# Fitting a nanobody to a YCII-related domain

This site mixes opposite charges with small nonpolar surfaces. Its loops carry acidic side chains, prolines and a tryptophan, and the neighboring strands supply arginines. A binder has to cover the nonpolar parts while accommodating both kinds of charge. The target is a YCII-related domain-containing protein from Ktedonobacteria, possibly one domain of it, and the binder is a nanobody (VHH). All structures and binding outcomes here come from computation, not measurement.

Target sequence: MFDIPENMIVYYLRLLKRGPNWTPEETPELEQLQSAHLAYGQKLRAEGKLIINGPLIDNGYLRGCGIFRTASLEEAQALSDADPAVQAGRLVSEVHPWMTFKGIFPD

Starting nanobody: QVQLVESGGGLVQAGGSLRLSCAASGFTIGYGEMHWYRQAPGKEREWVAAIDGSDEETHYADSVKGRFTISRDNAKNTVYLQMNSLKPEDTAVYYCNVRRFGGGFGRDSYWGQGTQVTVSA

Predicted complex (target, then binder):
Amino acid sequence: MFDIPENMIVYYLRLLKRGPNWTPEETPELEQLQSAHLAYGQKLRAEGKLIINGPLIDNGYLRGCGIFRTASLEEAQALSDADPAVQAGRLVSEVHPWMTFKGIFPD
Amino acid sequence: QVQLVESGGGLVQAGGSLRLSCAASGFTIGYGEMHWYRQAPGKEREWVAAIDGSDEETHYADSVKGRFTISRDNAKNTVYLQMNSLKPEDTAVYYCNVRRFGGGFGRDSYWGQGTQVTVSA
Repeated sequence: MFDIPENMIVYYLRLLKRGPNWTPEETPELEQLQSAHLAYGQKLRAEGKLIINGPLIDNGYLRGCGIFRTASLEEAQALSDADPAVQAGRLVSEVHPWMTFKGIFPD
Repeated sequence: QVQLVESGGGLVQAGGSLRLSCAASGFTIGYGEMHWYRQAPGKEREWVAAIDGSDEETHYADSVKGRFTISRDNAKNTVYLQMNSLKPEDTAVYYCNVRRFGGGFGRDSYWGQGTQVTVSA
């Protein structure tokens, strides 16, 4: 495994993008999906798994990003894939190991 | 604070063209999903076209594809709908709409007052 410098820590950066079932028109069903997506993010934040997240407000192909605090890339990817919007194909997620300085995020 | 004002509607013969404008204030048009909708008398409001914020990708309802073009002018903070080959069934009030993120990451929706388009046979 990559040897992490003592002053650094690895988190997992999630990028959310338009998925294969994305559509420009919004329907009541898609509004319900959006609510479930937001609730899932709130759940992950409450569990301490998702440190911070938010939408990209320029409304393009990239839709949002977030930082996972998990034991592994595999755990972060699994949590991201369980998102209702990802399950429905409205979004697709990528997760990458992301290194930064210790102490940047509050515990 | 967010305001959308449509203009450019009118009476036109079938086969003609009109250009609708939607002047936006209170936000930068690149930070919202901009849409056109229309509502014919006695019918429900239907989606017509959309233009994305950052990549300017455009999308159209099947009923207008190939005839209508949505575009924007960032310097004027304005979205346009060029309507060509107009048909009587295009007769409607046309509404500009923006969806943008609000608090809690929900999406807020704002509507203009509408502009009437009437296409005579």

Numbering runs sequentially along each chain, without an antibody scheme. Every substitution is in the binder, and each round is compared with the current lead, initially the starting design.

## Round 1: Arg99→Leu/Gly106→Tyr

Both positions are in CDR3. Arg99 forms a salt bridge with target Glu26, and Gly106 grazes target Leu38.

The pair is predicted to be severely damaging, and no reliable complex emerges. Leucine cannot pair with a carboxylate, and tyrosine may be too bulky for the glycine's place. Either could be responsible.

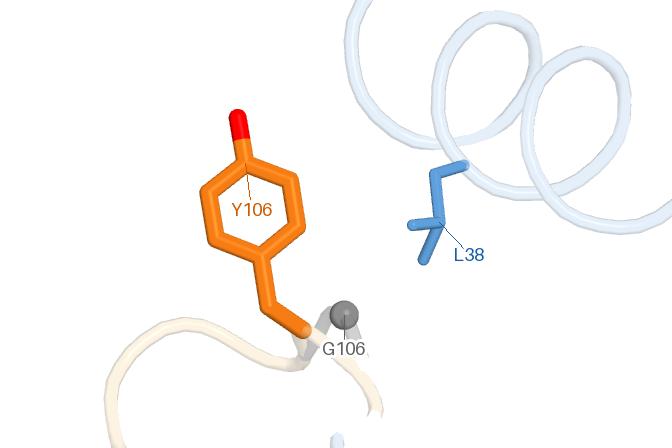
Gly106→Tyr beside target Leu38, with the old side chain gray, the new one orange and target residues blue. These views use one predicted model apiece and draw its polar contacts as dashes; the discussion ignores those that don't recur across predictions.

## Round 2: Gly30→Pro/Tyr31→Phe/Phe101→Leu

In CDR1, Gly30 brushes target Ile57 and Asp58, while Tyr31 rests on target Ile57. In CDR3, Phe101 covers target Pro55 and Ile57.

The prediction is again severely damaging, with the binder's placement left uncertain. Proline could distort CDR1, and leucine offers less flat surface than an aromatic ring, but the effects cannot be separated.

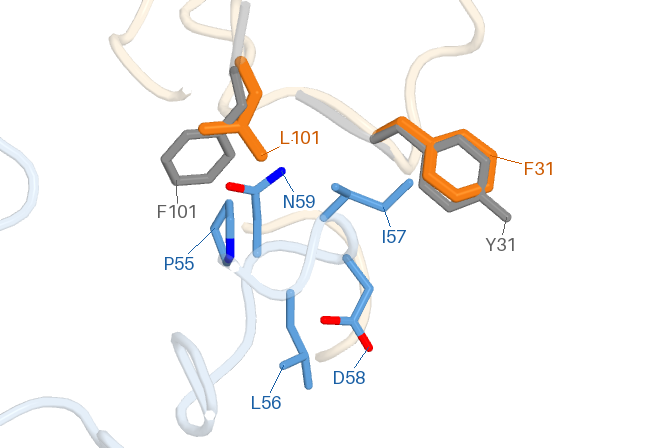
Phe101→Leu and Tyr31→Phe near target residues Pro55 through Asn59.

## Round 3: Glu33→Arg/Phe101→Tyr

Glu33 in CDR1 touches target Asn59 and pairs with target Arg63, but also sits near the like charge of target Glu26. Phe101 lies against target Pro55 and Ile57.

This combination is predicted to be advantageous and becomes the current lead. Arg33 bridges to target Glu26 and contacts target Trp22, while Tyr101 keeps the old ring's partners. Binder Arg99 gains a salt bridge with target Glu31, although binder Tyr31 and Ser54 lose some contacts.

Turning repulsion from Glu26 into attraction is a plausible explanation, even with Arg33 now close to target Arg18, Arg63 and Arg90. The tyrosine may also contribute.

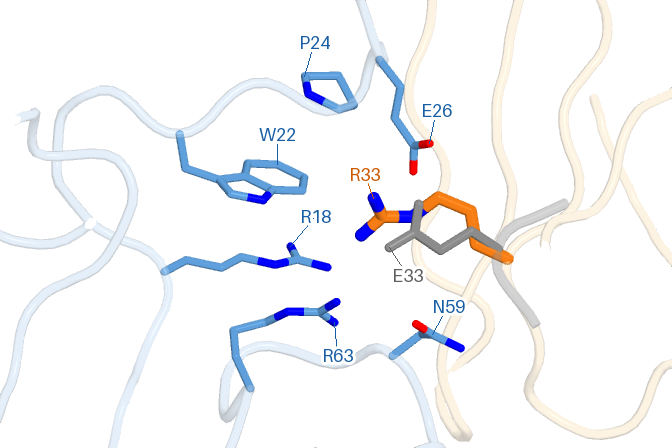
Glu33→Arg among target Arg18, Trp22, Pro24, Glu26, Asn59 and Arg63.

## Round 4: Glu57→Ser/Arg107→Phe

Glu57 in CDR2 pairs with target Arg18. Arg107 in CDR3 pairs with target Glu26 and lies near target Arg63.

Together these substitutions are predicted to be severely damaging, and the model finds no dependable binding arrangement. Removing both salt bridges at once may be too costly, or the new ring may fit poorly in polar surroundings.

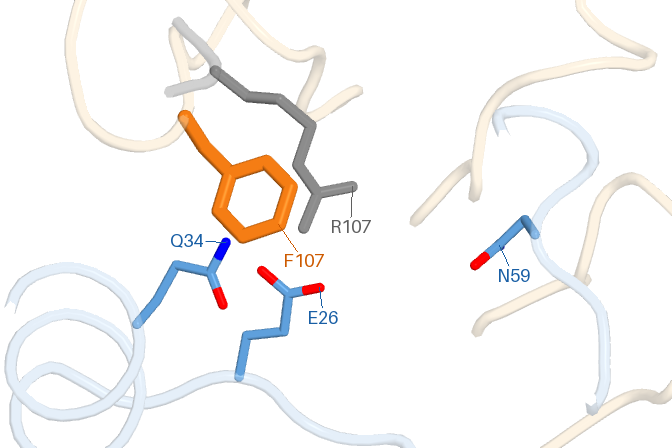
Arg107→Phe with target Glu26, Gln34 and Asn59.

## Round 5: Gly32→Ala/Gly106→Ala

Gly32 in CDR1 makes only glancing contact with target Asn59, as does Gly106 with target Leu38.

The added methyl groups are predicted to be advantageous, and this design takes over as the current lead. Neither alanine gains appreciable contact. Elsewhere, binder Arg33 reaches target Pro24 and moves away from target Arg63, binder Gly53 forms a backbone hydrogen bond with target Asn59, and binder Ser54 settles against target Asp58. Binder Glu57 loses its salt bridge.

Alanine permits fewer backbone conformations than glycine, so the benefit may come from better-positioned loops.

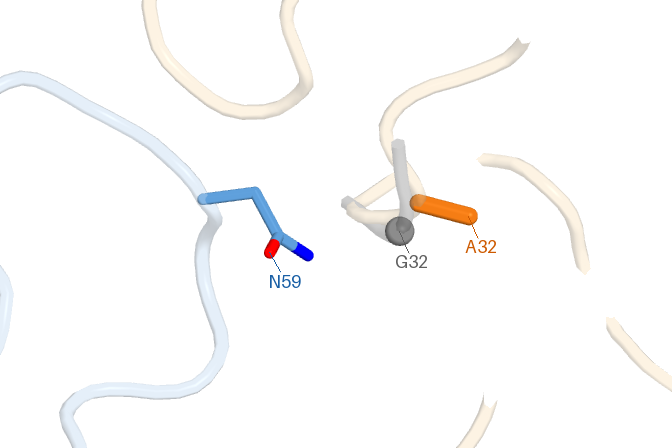
Gly32→Ala next to target Asn59.

## Round 6: Asp52→Ile/Ser54→Thr

In CDR2, Asp52 forms a salt bridge with target Arg18. Ser54 sits against target Asp58 and hydrogen-bonds to its backbone.

The pair is predicted to be tolerated, with essentially no change, so the current lead stays. Ile52 contacts target Trp22 and Asn59, and binder Glu57 takes over the pairing with target Arg18. However, Thr54 scarcely reaches target Asp58, and binder Arg33 leaves target Trp22 and Pro24. The gains and losses appear to cancel.

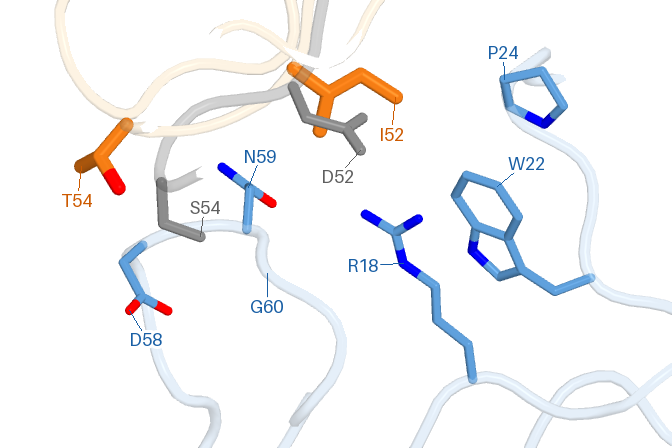
Asp52→Ile and Ser54→Thr near target Arg18, Trp22, Pro24, Asp58 and Asn59.

## Round 7: Tyr31→Trp/Arg107→Ser

In the current lead, Tyr31 rests on target Asp58 and hydrogen-bonds through its backbone to target Asn59. Arg107 now only skims target Glu26.

The predicted effect is damaging. Trp31 keeps the old contacts and adds target Ile57, while Ser107 has no stable partner. Binder Arg33 loses its hold on target Trp22 and Pro24 and approaches target Arg63. The larger ring may shift CDR1, gaining local contact at a neighbor's expense, though the serine's role is unresolved here.

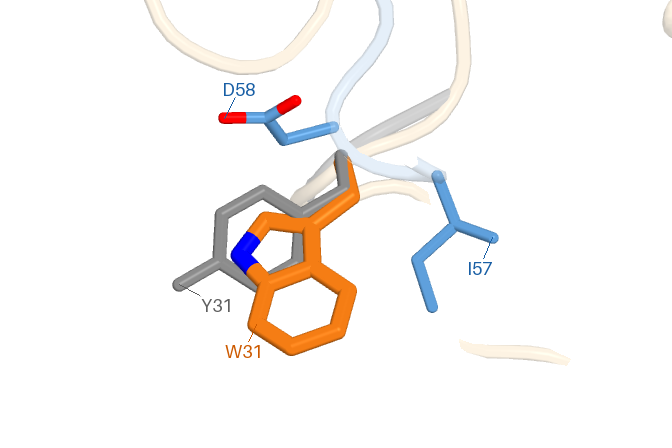
Tyr31→Trp beside target Ile57 and Asp58.

## Round 8: Arg33→Lys/Ser54→Asp/Arg99→Trp

Arg33 touches target Trp22, Pro24 and Asn59, hydrogen-bonds to the Pro24 backbone and pairs with target Glu26. Ser54 binds the backbone of target Asp58, and Arg99 bridges to target Glu26 and Glu31.

These changes are predicted to be damaging. Lys33 retains target Pro24 and Asn59 but loses the salt bridge and target Trp22. Trp99 touches both glutamates without offsetting their charge, and Asp54 puts a carboxylate beside target Asp58. All three plausibly worsen the electrostatic match.

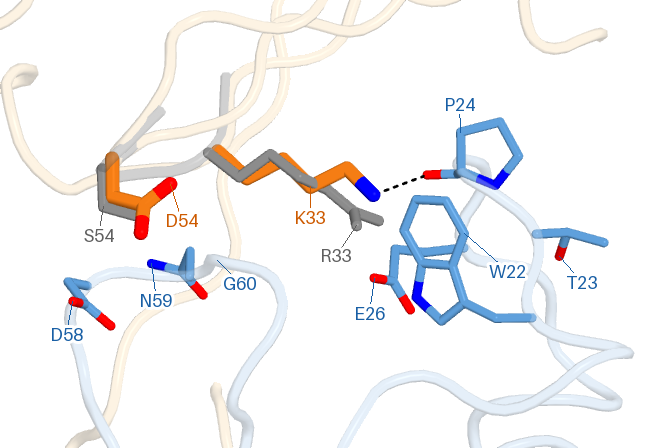
Arg33→Lys and Ser54→Asp near target Trp22, Pro24, Glu26, Asp58 and Asn59.

## Round 9: Arg33→Gly/Gly53→Glu/Phe105→Val

Arg33 spans target Trp22, Pro24, Glu26 and Asn59, and Gly53 shares a backbone hydrogen bond with target Asn59. In CDR3, Phe105 covers target Leu38 and the strand segment Asn53, Gly54 and Pro55.

A severely damaging result is predicted, without a trustworthy docked structure. Two large contact residues shrink while a charged side chain replaces a glycine at the interface, so several causes are possible.

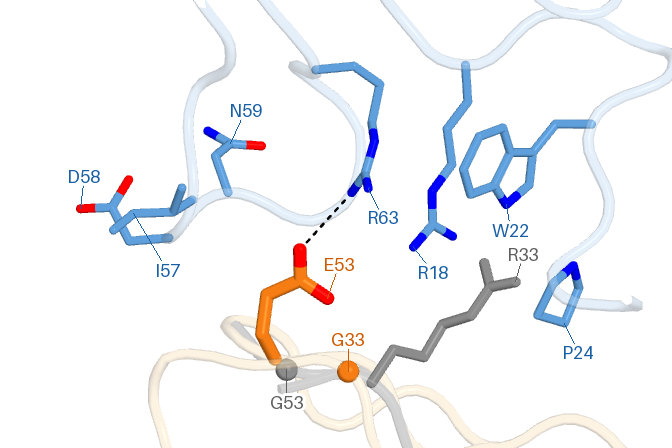
Arg33→Gly and Gly53→Glu with target Arg18, Trp22, Pro24, Asp58, Asn59 and Arg63.

## Round 10: Tyr31→Phe/Arg99→Glu

Tyr31 contacts target Asp58 and Asn59, and Arg99 pairs with target Glu26 and Glu31.

This pair is predicted to be damaging. Phe31 preserves the tyrosine's contacts, whereas Glu99 loses both salt bridges and places a negative charge against target Glu26. The charge reversal is therefore the likelier cause.

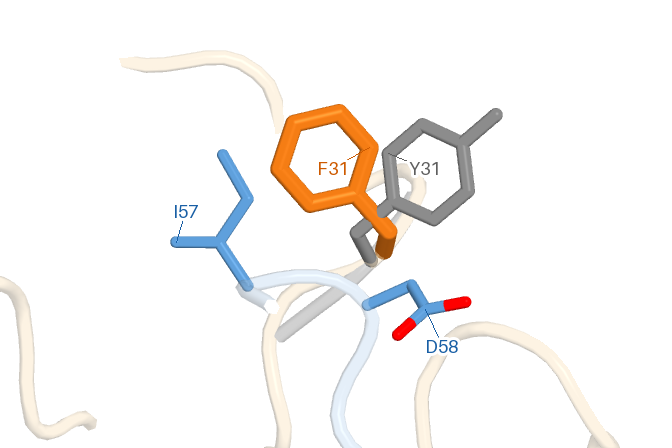
Tyr31→Phe beside target Ile57 and Asp58.

## Round 11: Arg99→Asn/Phe105→Met

Arg99 engages target Glu26 and Glu31, while Phe105 lies across target Leu38, Asn53, Gly54 and Pro55.

The substitutions are predicted to be severely damaging, leaving no convincing complex to inspect. Asparagine is short and neutral, and methionine, though hydrophobic, lacks a rigid flat face. The design may lose two separate anchors together.

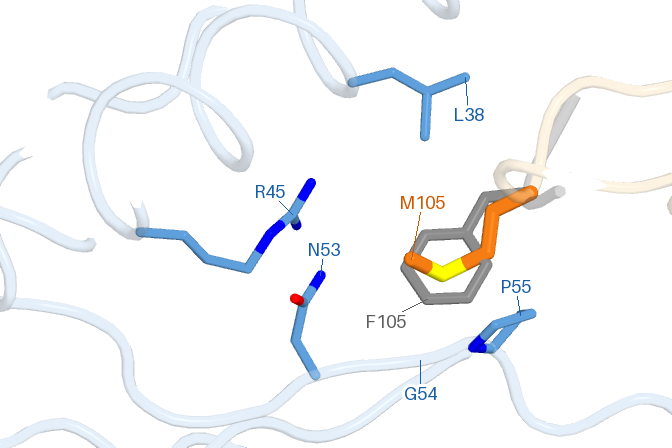
Phe105→Met with target Leu38, Arg45, Asn53, Gly54 and Pro55.

## Round 12: Asp52→Ile/Ser54→Thr/Arg107→Ser

Asp52 pairs with target Arg18, Ser54 bonds to the backbone of target Asp58, and Arg107 has marginal contact with target Glu26.

The combination is predicted to be advantageous and becomes the current lead. Ile52 lies against target Trp22 and Asn59, and Thr54 holds a backbone hydrogen bond with target Asp58. Binder Arg33 leaves target Trp22 and Arg18, rests against target Glu26 and hydrogen-bonds to target Asn59. Binder Tyr31 shifts from target Asp58 to Ile57.

Only Arg107→Ser distinguishes this design from round 6, so it supplies the predicted gain in this background. Ser107 has no persistent target contact; perhaps removing a bulky, underused cation lets nearby residues settle. This also makes the tryptophan the stronger suspect in round 7.

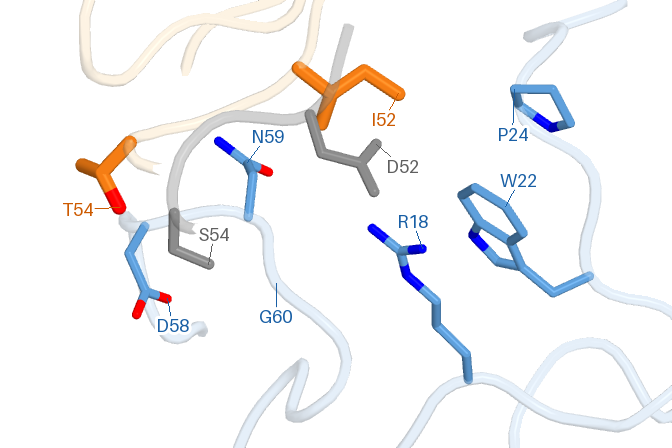
Ser54→Thr and Asp52→Ile near target Arg18, Trp22, Pro24, Asp58 and Asn59.

## Round 13: Gly103→Arg/Ala106→Gly

In CDR3, Gly103 has no regular contact with the target, and Ala106 just reaches target Leu38.

The outcome is predicted to be damaging. Arg103 finds no partner and Gly106 still grazes target Leu38, while binder Tyr31 and Ile52 actually add contacts with target Asp58 and Pro24, respectively. The contacts do not explain the decline, but renewed flexibility at position 106 would fit round 5.

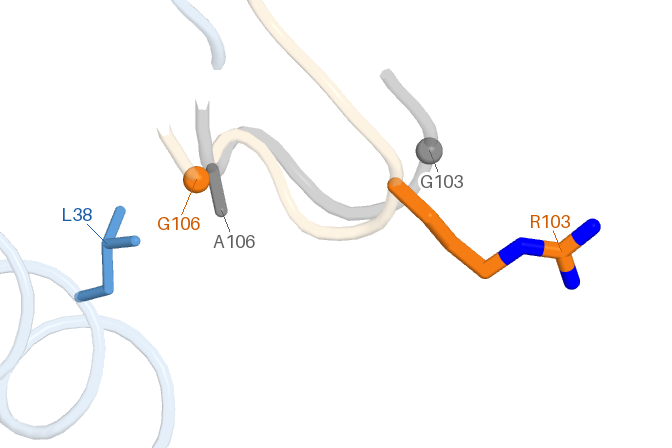
Ala106→Gly and Gly103→Arg, with target Leu38.

## Round 14: Ile52→Glu/Phe105→Tyr

Ile52 touches target Trp22 and Asn59, and Phe105 sits on target Asn53, Gly54 and Pro55.

Here the prediction is severely damaging. Glu52 trades its packing for a salt bridge with target Arg18, and Tyr105 retains only faint contact with target Leu38 and Asn53. Binder Arg33 and Tyr31 also lose contacts.

Earlier leads accommodate an acid at position 52, which points toward the tyrosine. Its hydroxyl may not suit this close fit against the strand, although the substitution is never tested alone.

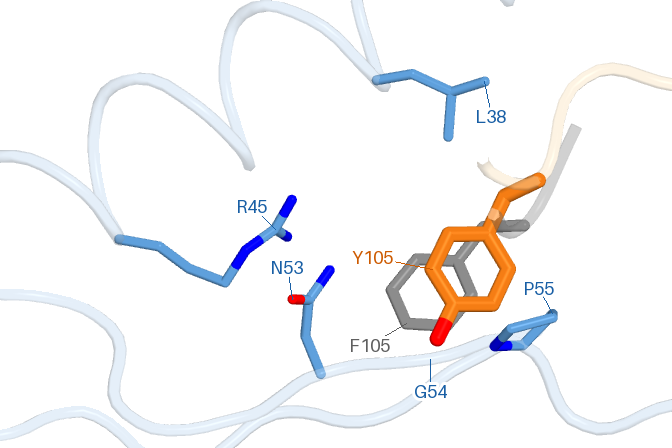
Phe105→Tyr with target Leu38, Arg45, Asn53, Gly54 and Pro55.

## Round 15: Tyr31→Arg/Ala32→Glu/Arg99→Ser

Tyr31 rests on target Ile57 and bonds through its backbone to target Asn59, which Ala32 lightly touches. Arg99 pairs with target Glu26 and Glu31 and hydrogen-bonds to the Glu26 backbone.

This set is predicted to be severely damaging. Arg31 keeps the backbone bond but loses target Ile57, and Glu32 adds no contact. Ser99 hydrogen-bonds to target Glu26 but cannot replace the salt bridges. Binder His35 loses its contacts with Glu26 too, suggesting that the network around that glutamate loosens.

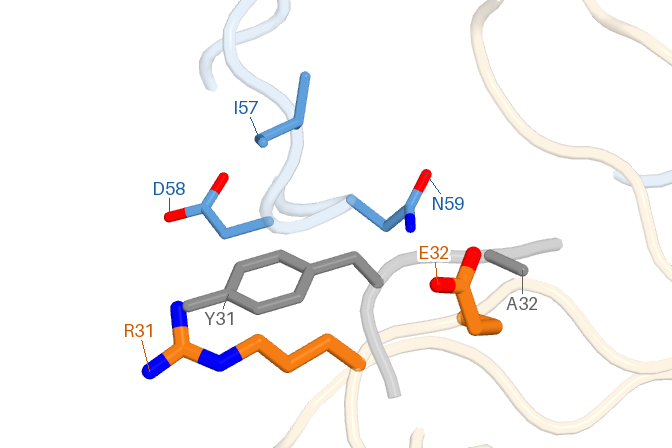
Tyr31→Arg and Ala32→Glu beside target Ile57, Asp58 and Asn59.

## Round 16: Thr28→Asp/Gly103→Arg

Neither Thr28 in CDR1 nor Gly103 in CDR3 makes lasting contact with the target.

Both together are predicted to be tolerated, with no appreciable change, and the current lead stands. The new side chains also stay off the interface, which probably explains the neutral result. Since Arg103 is accommodated here, Ala106→Gly is the likelier source of the decline in round 13.

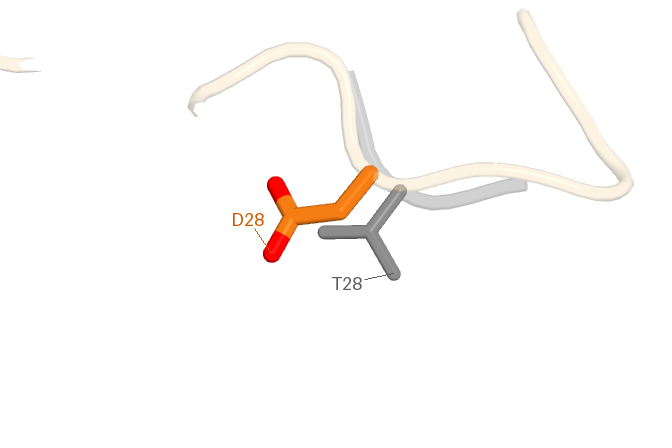
Thr28→Asp, with no target residue close enough to be drawn.

## What this target wants from a binder

The best design comes from round 12. It carries Gly32→Ala/Glu33→Arg/Asp52→Ile/Ser54→Thr/Phe101→Tyr/Gly106→Ala/Arg107→Ser, has a confidently modelled interface and is predicted to be far better than the start.

Final nanobody: QVQLVESGGGLVQAGGSLRLSCAASGFTIGYARMHWYRQAPGKEREWVAAIIGTDEETHYADSVKGRFTISRDNAKNTVYLQMNSLKPEDTAVYYCNVRRYGGGFASDSYWGQGTQVTVSA

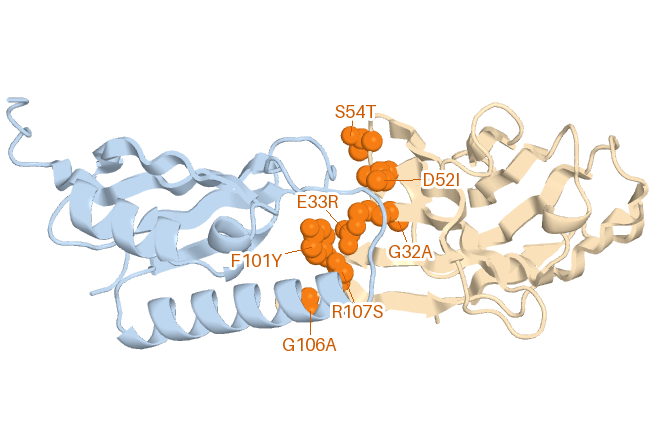
The whole final complex, with the target pale blue, the binder pale orange and side chains that differ from the start as orange spheres.

The predictions favor well-placed positive charge around target Glu26. Binder Arg33 and Arg99 both pair with it, His35 adds a hydrogen bond, and Arg99 also reaches target Glu31. Every design that replaces either arginine fares worse, though always with other substitutions present. Binder Glu57 supplies the opposite charge for target Arg18.

They also favor aromatic rings along target Asn53 to Ile57: phenylalanine at binder position 105 and tyrosines at 101 and 31. Binder Ile52, His59 and framework Trp47 cover the target loop from Trp22 to Glu25, while a small neutral residue at binder position 54 bonds backbone to backbone with target Asp58. Alanine at binder positions 32 and 106 and serine at 107 appear to help indirectly.

The predictions argue against acids facing target Glu26 or Asp58, against trading away binder Phe105 even for a similar side chain, and against enlarging binder Tyr31 merely to gain contact.